Engineer: The target is a DUF4890 domain-containing protein from Carboxylicivirga: MKKQILKLTMMICALALMTNVNAQKLSKKAQDAVKQEVTEMAQVMDLSQDQQNQMIELKTQLRLKNAKASKEHAKGSQELKDVRKANMQAYMADMKKVCTKEQMAKWQKHKKAQKNK

The starting binder is a nanobody: QVQLQESGGGLVQAGGSLRLSCAASEHNYDRYSMGWFRQAPGKEREFVAAISGLGLFTYYADSVKGRFTISRDNAKRTQYLQMSSLKPEDTAVYYCAAPSFSIDTRSEEKYDYWGQGTQVTVSS

Modelled complex:
């Protein structure tokens, strides 16, 4: 079912295909999750609005690349694991270009503290 | 290493419309913000518009808001500047630009790759 009949599907249900305009979009739920994650990053790292926009862009790219990988490779395969690892490595490299060293240090400290709870 | 090719410039009457195109040769095109700048004779080059890699965010100079629309088609590795309600003061050479990777879309010093420019002339 196509994306443009999704609002009917929210009342009735079903989606089969995305158009070229919507082929590379996250669901509303996933978009909101990305925005929520970046809001936390912004509070911890004191991100500018331009940095927040860029982080939304990068996290959206990561999720889209991983969704594509999941469609192209068998669940649980080593090939899927390798692609997801490469996608994460590229995301981390780009994040280091968006954020200063000081901001990255604050984020890493925050993440470490949450992991130790 | 991004190569940029602009097209669509020309002569148009005031109030008219024109669409500029910028094709890019980069395989990771969707990672790059893309921008348009313009330079009128005797003036410094100024920011016009920019669009993020996925197109989630657009940015406009105040002088063109509501008249110009930036868009991109990542499958064709091309961005577009739709110009409407053109004024004689829009007369300039228009440049397509891309940063190597940058979040600051308004500052020309953040853009590493530039097209050769296309002339837009708006007659009264």

How does it sit?

Analyst: The structures and binding effects here all come from computer prediction, with no laboratory measurement. Numbering runs sequentially along each chain, without an antibody scheme.

The nanobody lies against a helical surface. In CDR1, Asp30 hydrogen-bonds through its backbone to target Gln61, and Arg31 forms a salt bridge with target Asp94. CDR2 gathers around target Glu57, with the binder's Phe57 resting on target Asn53 and Ile56. In CDR3, Phe101 lies against target Leu58, Lys97 and Val98.

Engineer: What happens with tyrosine in place of Leu54 and lysine in place of Leu56 in the binder's CDR2?

Analyst: Both leucines touch target Glu57 and Thr60, and Leu54 also reaches target Gln61 and Leu64. The mutant is predicted to bind far more weakly than the starting design. No reliable pose emerges, and the two swaps' effects cannot be separated.

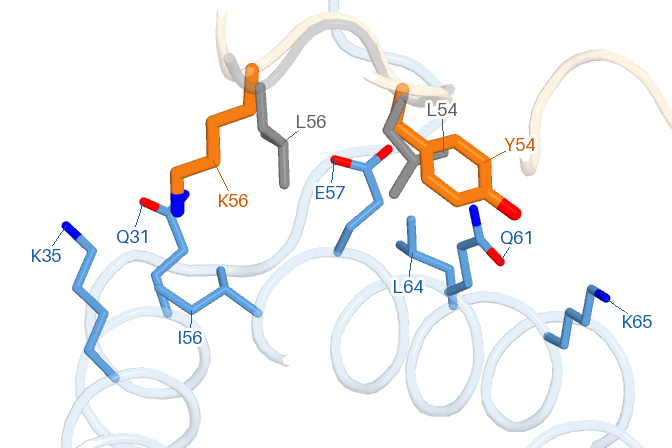
Tyrosine and lysine in place of Leu54 and Leu56, overlaid on the earlier pose, with old side chains gray, new ones orange and target residues, including Glu57 and Gln61, blue. Each close-up shows one of several predicted models, with close polar atoms joined by dashes; the text goes by what most predictions agree on, which may be fewer bonds.

Engineer: And asparagine in place of Leu54?

Analyst: Besides its side-chain packing, that leucine makes a backbone hydrogen bond to target Glu57. Predicted binding is much weaker, with no dependable placement. A small polar amide probably cannot replace leucine's nonpolar surface against the helix.

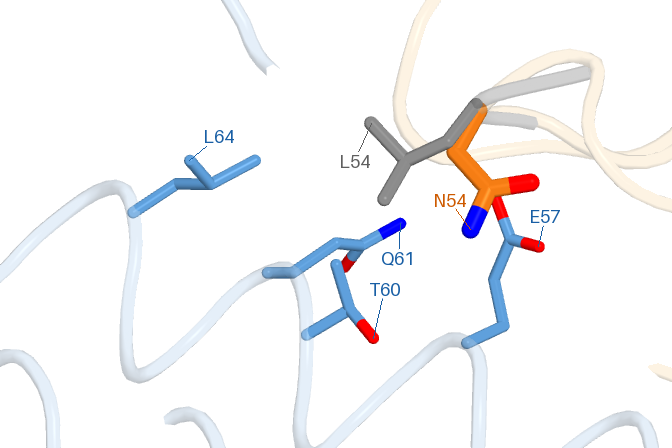
Asparagine in place of Leu54, overlaid on the earlier pose near target Glu57, Thr60, Gln61 and Leu64.

Engineer: What about proline in place of Ser52 with threonine in place of Tyr59?

Analyst: These CDR2 residues hydrogen-bond to target Glu57 and Asn53, respectively. The pair is predicted to diminish binding sharply, leaving the pose uncertain. Proline lacks serine's hydroxyl and threonine lacks tyrosine's reach, so either could be responsible.

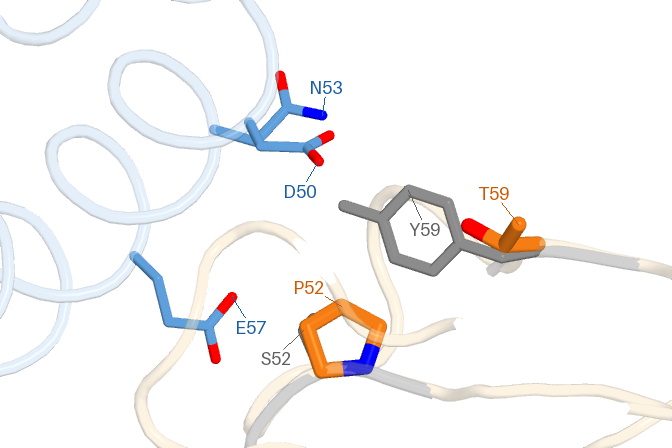
Proline and threonine in place of Ser52 and Tyr59, overlaid on the earlier pose near target Asn53 and Glu57.

Engineer: How does tyrosine in place of Leu54 do alone?

Analyst: The leucine spans target Glu57, Thr60, Gln61 and Leu64. This mutant underperforms the starting design in silico. Tyrosine keeps the backbone bond and touches target Gln61 and Leu64, but stops packing against Glu57 and Thr60, suggesting the ring fits less well. Binder Asp30 also loses its bond to target Gln61.

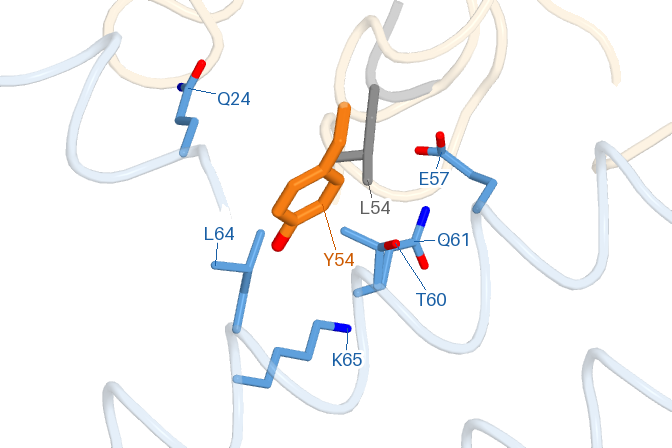
Tyrosine in place of Leu54, beside target Glu57, Thr60, Gln61 and Leu64.

Engineer: In CDR3, what about isoleucine in place of Pro99 and histidine in place of Ile103?

Analyst: Pro99 has no lasting contact, while Ile103 rests on target Gln54 and Val98. Together the swaps are predicted to boost binding, and this mutant becomes the current lead. His103 lies against target Asp50 and Gln51 and hydrogen-bonds to the backbone of target Val98, although binder Phe101 loses touch with target Lys97 and Val98. Histidine may suit this polar patch, but Ile99, also without a lasting contact, could reshape the loop, so neither gets sole credit.

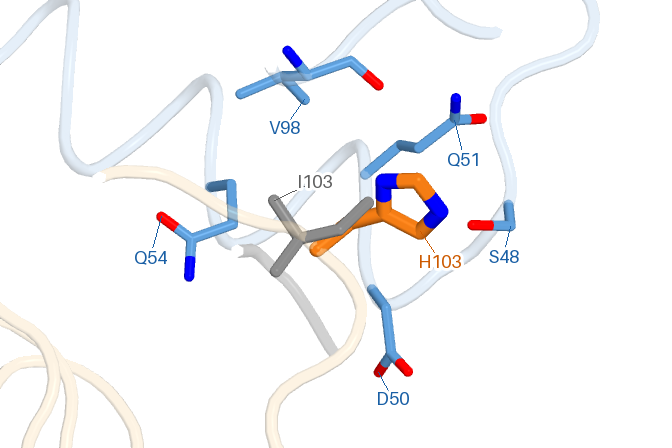
Histidine in place of Ile103, near target Asp50, Gln51, Gln54 and Val98.

Engineer: On that lead, what do glutamate in place of Leu54 and arginine in place of Leu56 do?

Analyst: Both leucines still cover target Glu57 and Thr60, with Leu54 also on target Gln61. Predicted binding is far weaker, and there is no trustworthy pose. The new glutamate may repel target Glu57, though lost nonpolar packing at either position could also matter.

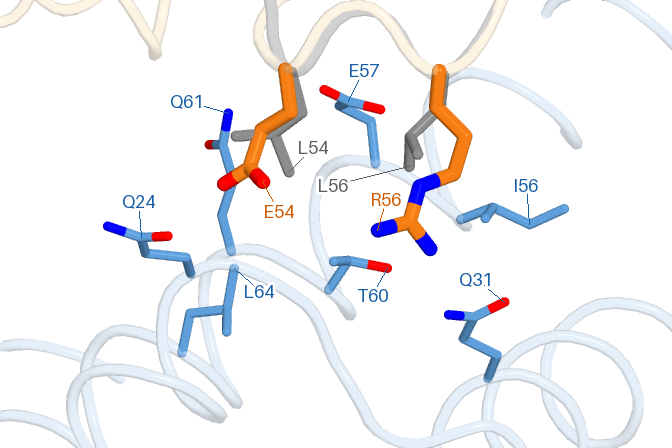
Glutamate and arginine in place of Leu54 and Leu56, near target Glu57, Thr60 and Gln61.

Engineer: And phenylalanine in place of Leu54?

Analyst: In the current lead, leucine touches target Glu57, Thr60 and Gln61. The mutant is predicted to bind much more weakly. Like tyrosine, phenylalanine keeps the backbone bond but packs only against target Gln61 and Leu64. Being hydrophobic is apparently not enough here.

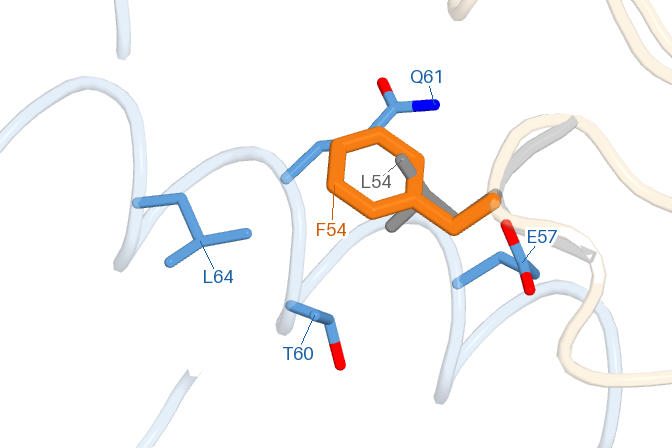
Phenylalanine in place of Leu54, beside target Glu57, Thr60, Gln61 and Leu64.

Engineer: What does lysine in place of Ser100 do?

Analyst: This CDR3 serine only grazes target Lys97. Predicted binding is essentially unchanged, so the current lead keeps serine. The lysine finds no steady partner, which may explain why it matters so little.

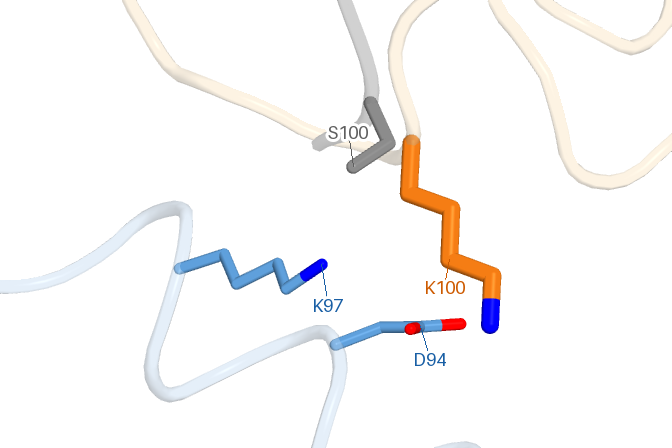
Lysine in place of Ser100, with target Asp94 and Lys97.

Engineer: How about tryptophan in place of Leu54?

Analyst: That replaces the leucine lying across target Glu57, Thr60 and Gln61. The mutant underperforms the current lead in silico. Tryptophan retains the backbone bond and touches target Glu57, Gln61 and Leu64 but misses Thr60, while binder His103 loses target Asp50. It costs less than the smaller phenylalanine, so bulk alone seems a poor explanation.

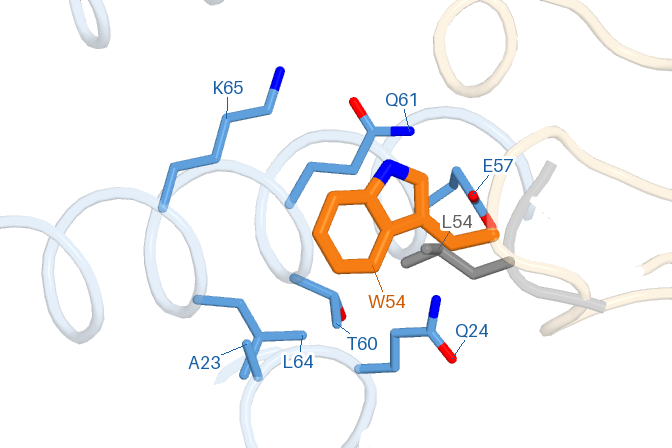
Tryptophan in place of Leu54, beside target Glu57, Thr60, Gln61 and Leu64.

Engineer: And proline in place of Thr105?

Analyst: This CDR3 threonine just brushes target Gln54. The mutant is predicted to bind more tightly and becomes the current lead, carrying Ile99 and His103 along. Proline makes no sustained contact itself. Binder Phe101 regains target Lys97 and Val98, and binder Asp30 bonds to target Gln61 through its side chain instead of its backbone. Meanwhile, binder Ser102 loses its backbone bond to target Gln54, and binder His103 leaves target Asp50. Proline restricts the backbone, so it may favor a loop shape that fits better overall.

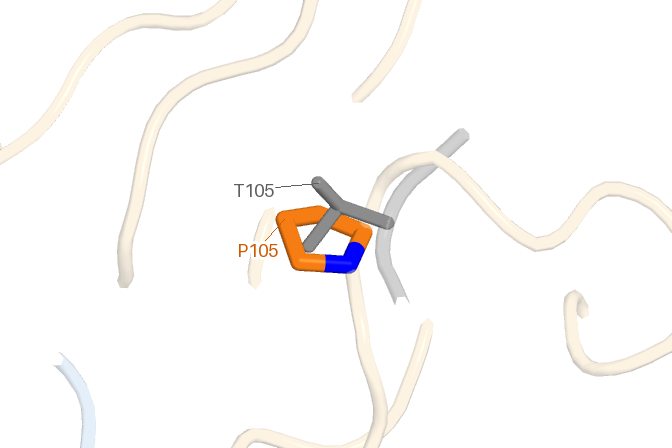
Proline in place of Thr105, with the old binder overlaid on the new pose and no target residue close enough to draw.

Engineer: What about valine in place of Leu54?

Analyst: Leucine still meets target Glu57, Thr60 and Gln61. The swap is predicted to diminish binding greatly. Valine keeps the backbone bond and the packing, except against target Thr60, which it is probably too short to reach. Among other changes, binder Tyr59 loses its bond to target Asn53.

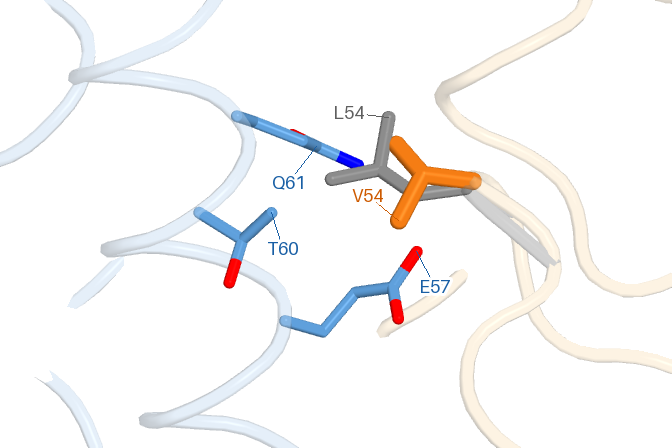
Valine in place of Leu54, with the old binder overlaid on the new pose near target Glu57, Thr60 and Gln61.

Engineer: And aspartate in place of Gly55?

Analyst: This CDR2 glycine has only glancing contact with target Glu57. Predicted binding is far weaker, with no convincing pose. Aspartate may repel that glutamate, or the turn may need glycine's backbone freedom.

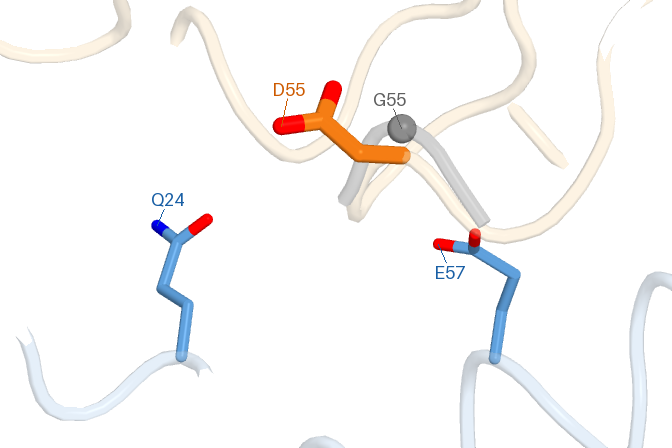
Aspartate in place of Gly55, overlaid on the earlier pose near target Gln24 and Glu57.

Engineer: How does aspartate in place of Ser52 fare?

Analyst: The serine sits against target Glu57 and hydrogen-bonds to it. This mutant heavily underperforms in silico and cannot be placed reliably. The likely reason is that a hydroxyl able to donate a hydrogen bond gives way to a negative charge facing another.

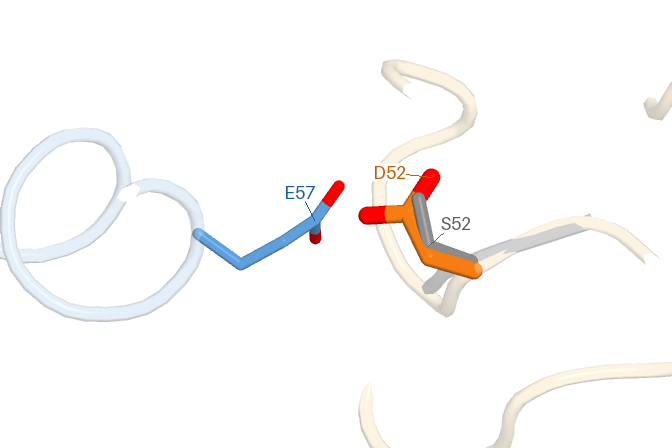
Aspartate in place of Ser52, overlaid on the earlier pose beside target Glu57.

Engineer: What about aspartate in place of Ser102?

Analyst: This CDR3 serine rests against target Lys97. The mutant is predicted to bind far more weakly. A salt bridge to the lysine might seem plausible, but no reliable pose appears, so contacts cannot explain the result.

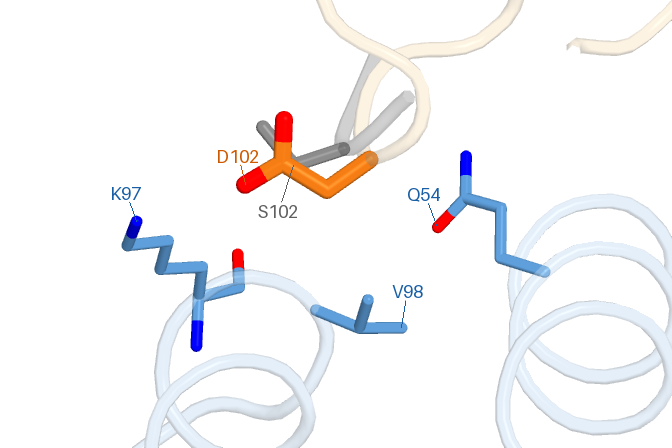
Aspartate in place of Ser102, overlaid on the earlier pose near target Gln54, Lys97 and Val98.

Engineer: And tyrosine in place of Arg31 with histidine in place of Tyr59?

Analyst: Arg31 pairs with target Asp94, despite the nearby positive charge of target Lys97, and Tyr59 bonds to target Asn53. Predicted binding is much weaker. Tyr31 touches and hydrogen-bonds to target Asp94 but offers no charge, and His59 has no stable contact. Losing the salt bridge, the bond from Tyr59 or both may account for it.

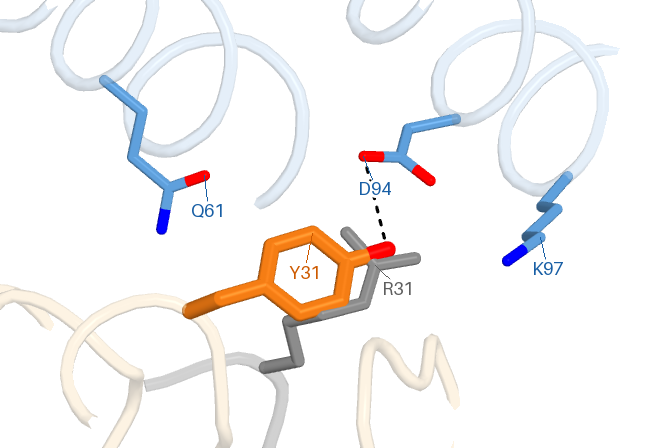
Tyrosine in place of Arg31, near target Gln61, Asp94 and Lys97.

Engineer: What does leucine in place of His103 do?

Analyst: In the current lead, the histidine makes a backbone hydrogen bond to target Gln54. The swap is predicted to diminish binding substantially. Leucine loses that bond and settles against target Val98, while binder Ser102 picks up a backbone bond to target Gln54. Binder Asp30 also loses its bond to target Gln61. Histidine may position the loop better than a purely nonpolar side chain does.

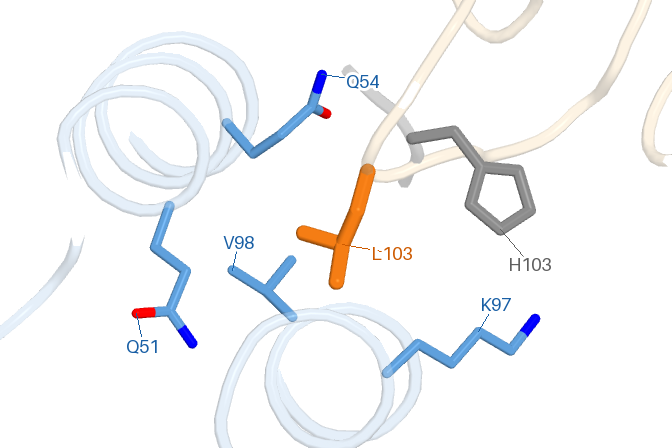
Leucine in place of His103, near target Gln51, Gln54, Lys97 and Val98.

Engineer: How about threonine in place of Leu54?

Analyst: The leucine covers target Glu57, Thr60 and Gln61. The mutant underperforms by a wide margin in silico. Threonine keeps the backbone bond and adds a side-chain hydrogen bond to target Glu57, but misses target Thr60. Binder Ser52 stops packing against that glutamate, and binder Leu56 loses its backbone bond to it. The new bond apparently cannot make up for leucine's fit.

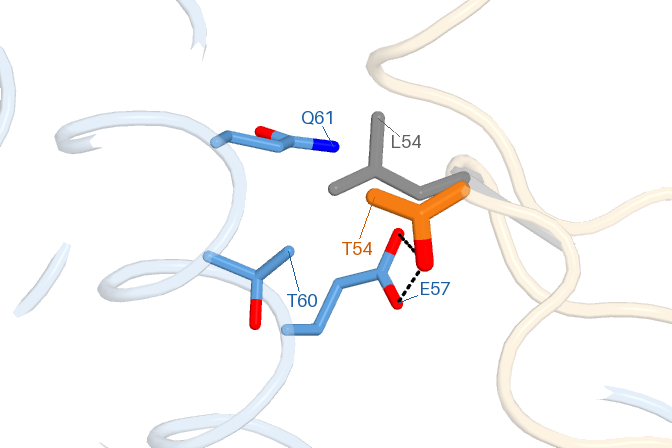
Threonine in place of Leu54, with the old binder overlaid on the new pose near target Glu57, Thr60 and Gln61.

Engineer: And glycine in place of Arg106?

Analyst: This CDR3 arginine forms a salt bridge with target Asp50. Predicted binding is far weaker. Glycine makes no lasting contact, and the nanobody shifts, bringing its Arg31 near the like charge of target Lys65. The salt bridge probably helps anchor the pose, though glycine's flexibility could also contribute.

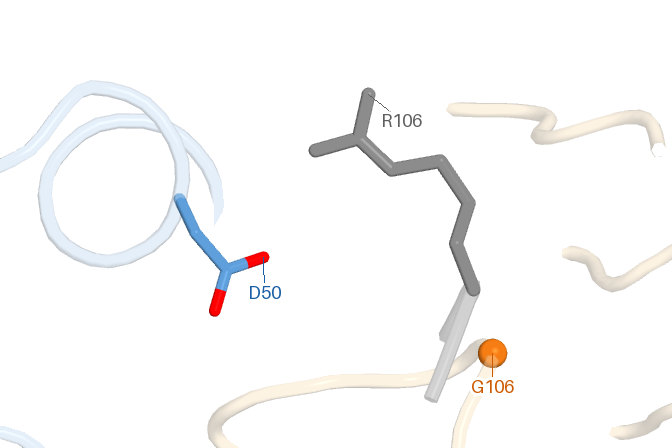
Glycine in place of Arg106, with target Asp50.

Engineer: Which design comes out best overall?

Analyst: The one with isoleucine in place of Pro99, histidine in place of Ile103 and proline in place of Thr105. It is predicted to bind far more tightly than the starting design, with a confidently modelled interface.

Its sequence is: QVQLQESGGGLVQAGGSLRLSCAASEHNYDRYSMGWFRQAPGKEREFVAAISGLGLFTYYADSVKGRFTISRDNAKRTQYLQMSSLKPEDTAVYYCAAISFSHDPRSEEKYDYWGQGTQVTVSS

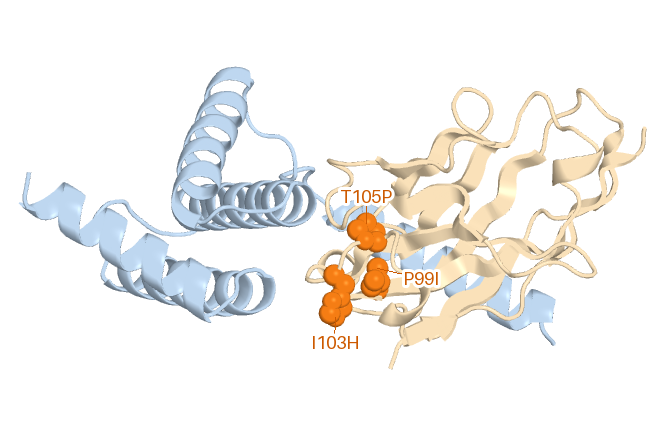
The whole final complex, with the target pale blue, the binder pale orange and side chains that differ from the start as orange spheres.

Engineer: So what does this target want from a binder?

Analyst: The predictions favor a CDR2 fitted closely around target Glu57, with a small hydrogen-bond donor at binder position 52, leucine at 54 and glycine at 55. Leucine's shape seems to matter, since every replacement at 54 that yields a pose loses target Thr60. Binder Leu56, Phe57 and Phe101 supply further packing, while binder Asp30 and Tyr59 hydrogen-bond to target Gln61 and Asn53, though no mutant isolates their contributions.

They also favor keeping binder Arg106 opposite target Asp50 and, less certainly, binder Arg31 opposite target Asp94. In CDR3, with Ile99 present, they prefer histidine to leucine at 103 and proline to threonine at 105, the latter probably through loop shape. They argue against aspartate at binder positions 52, 55 and 102, and against aromatic, shorter or polar substitutes for Leu54.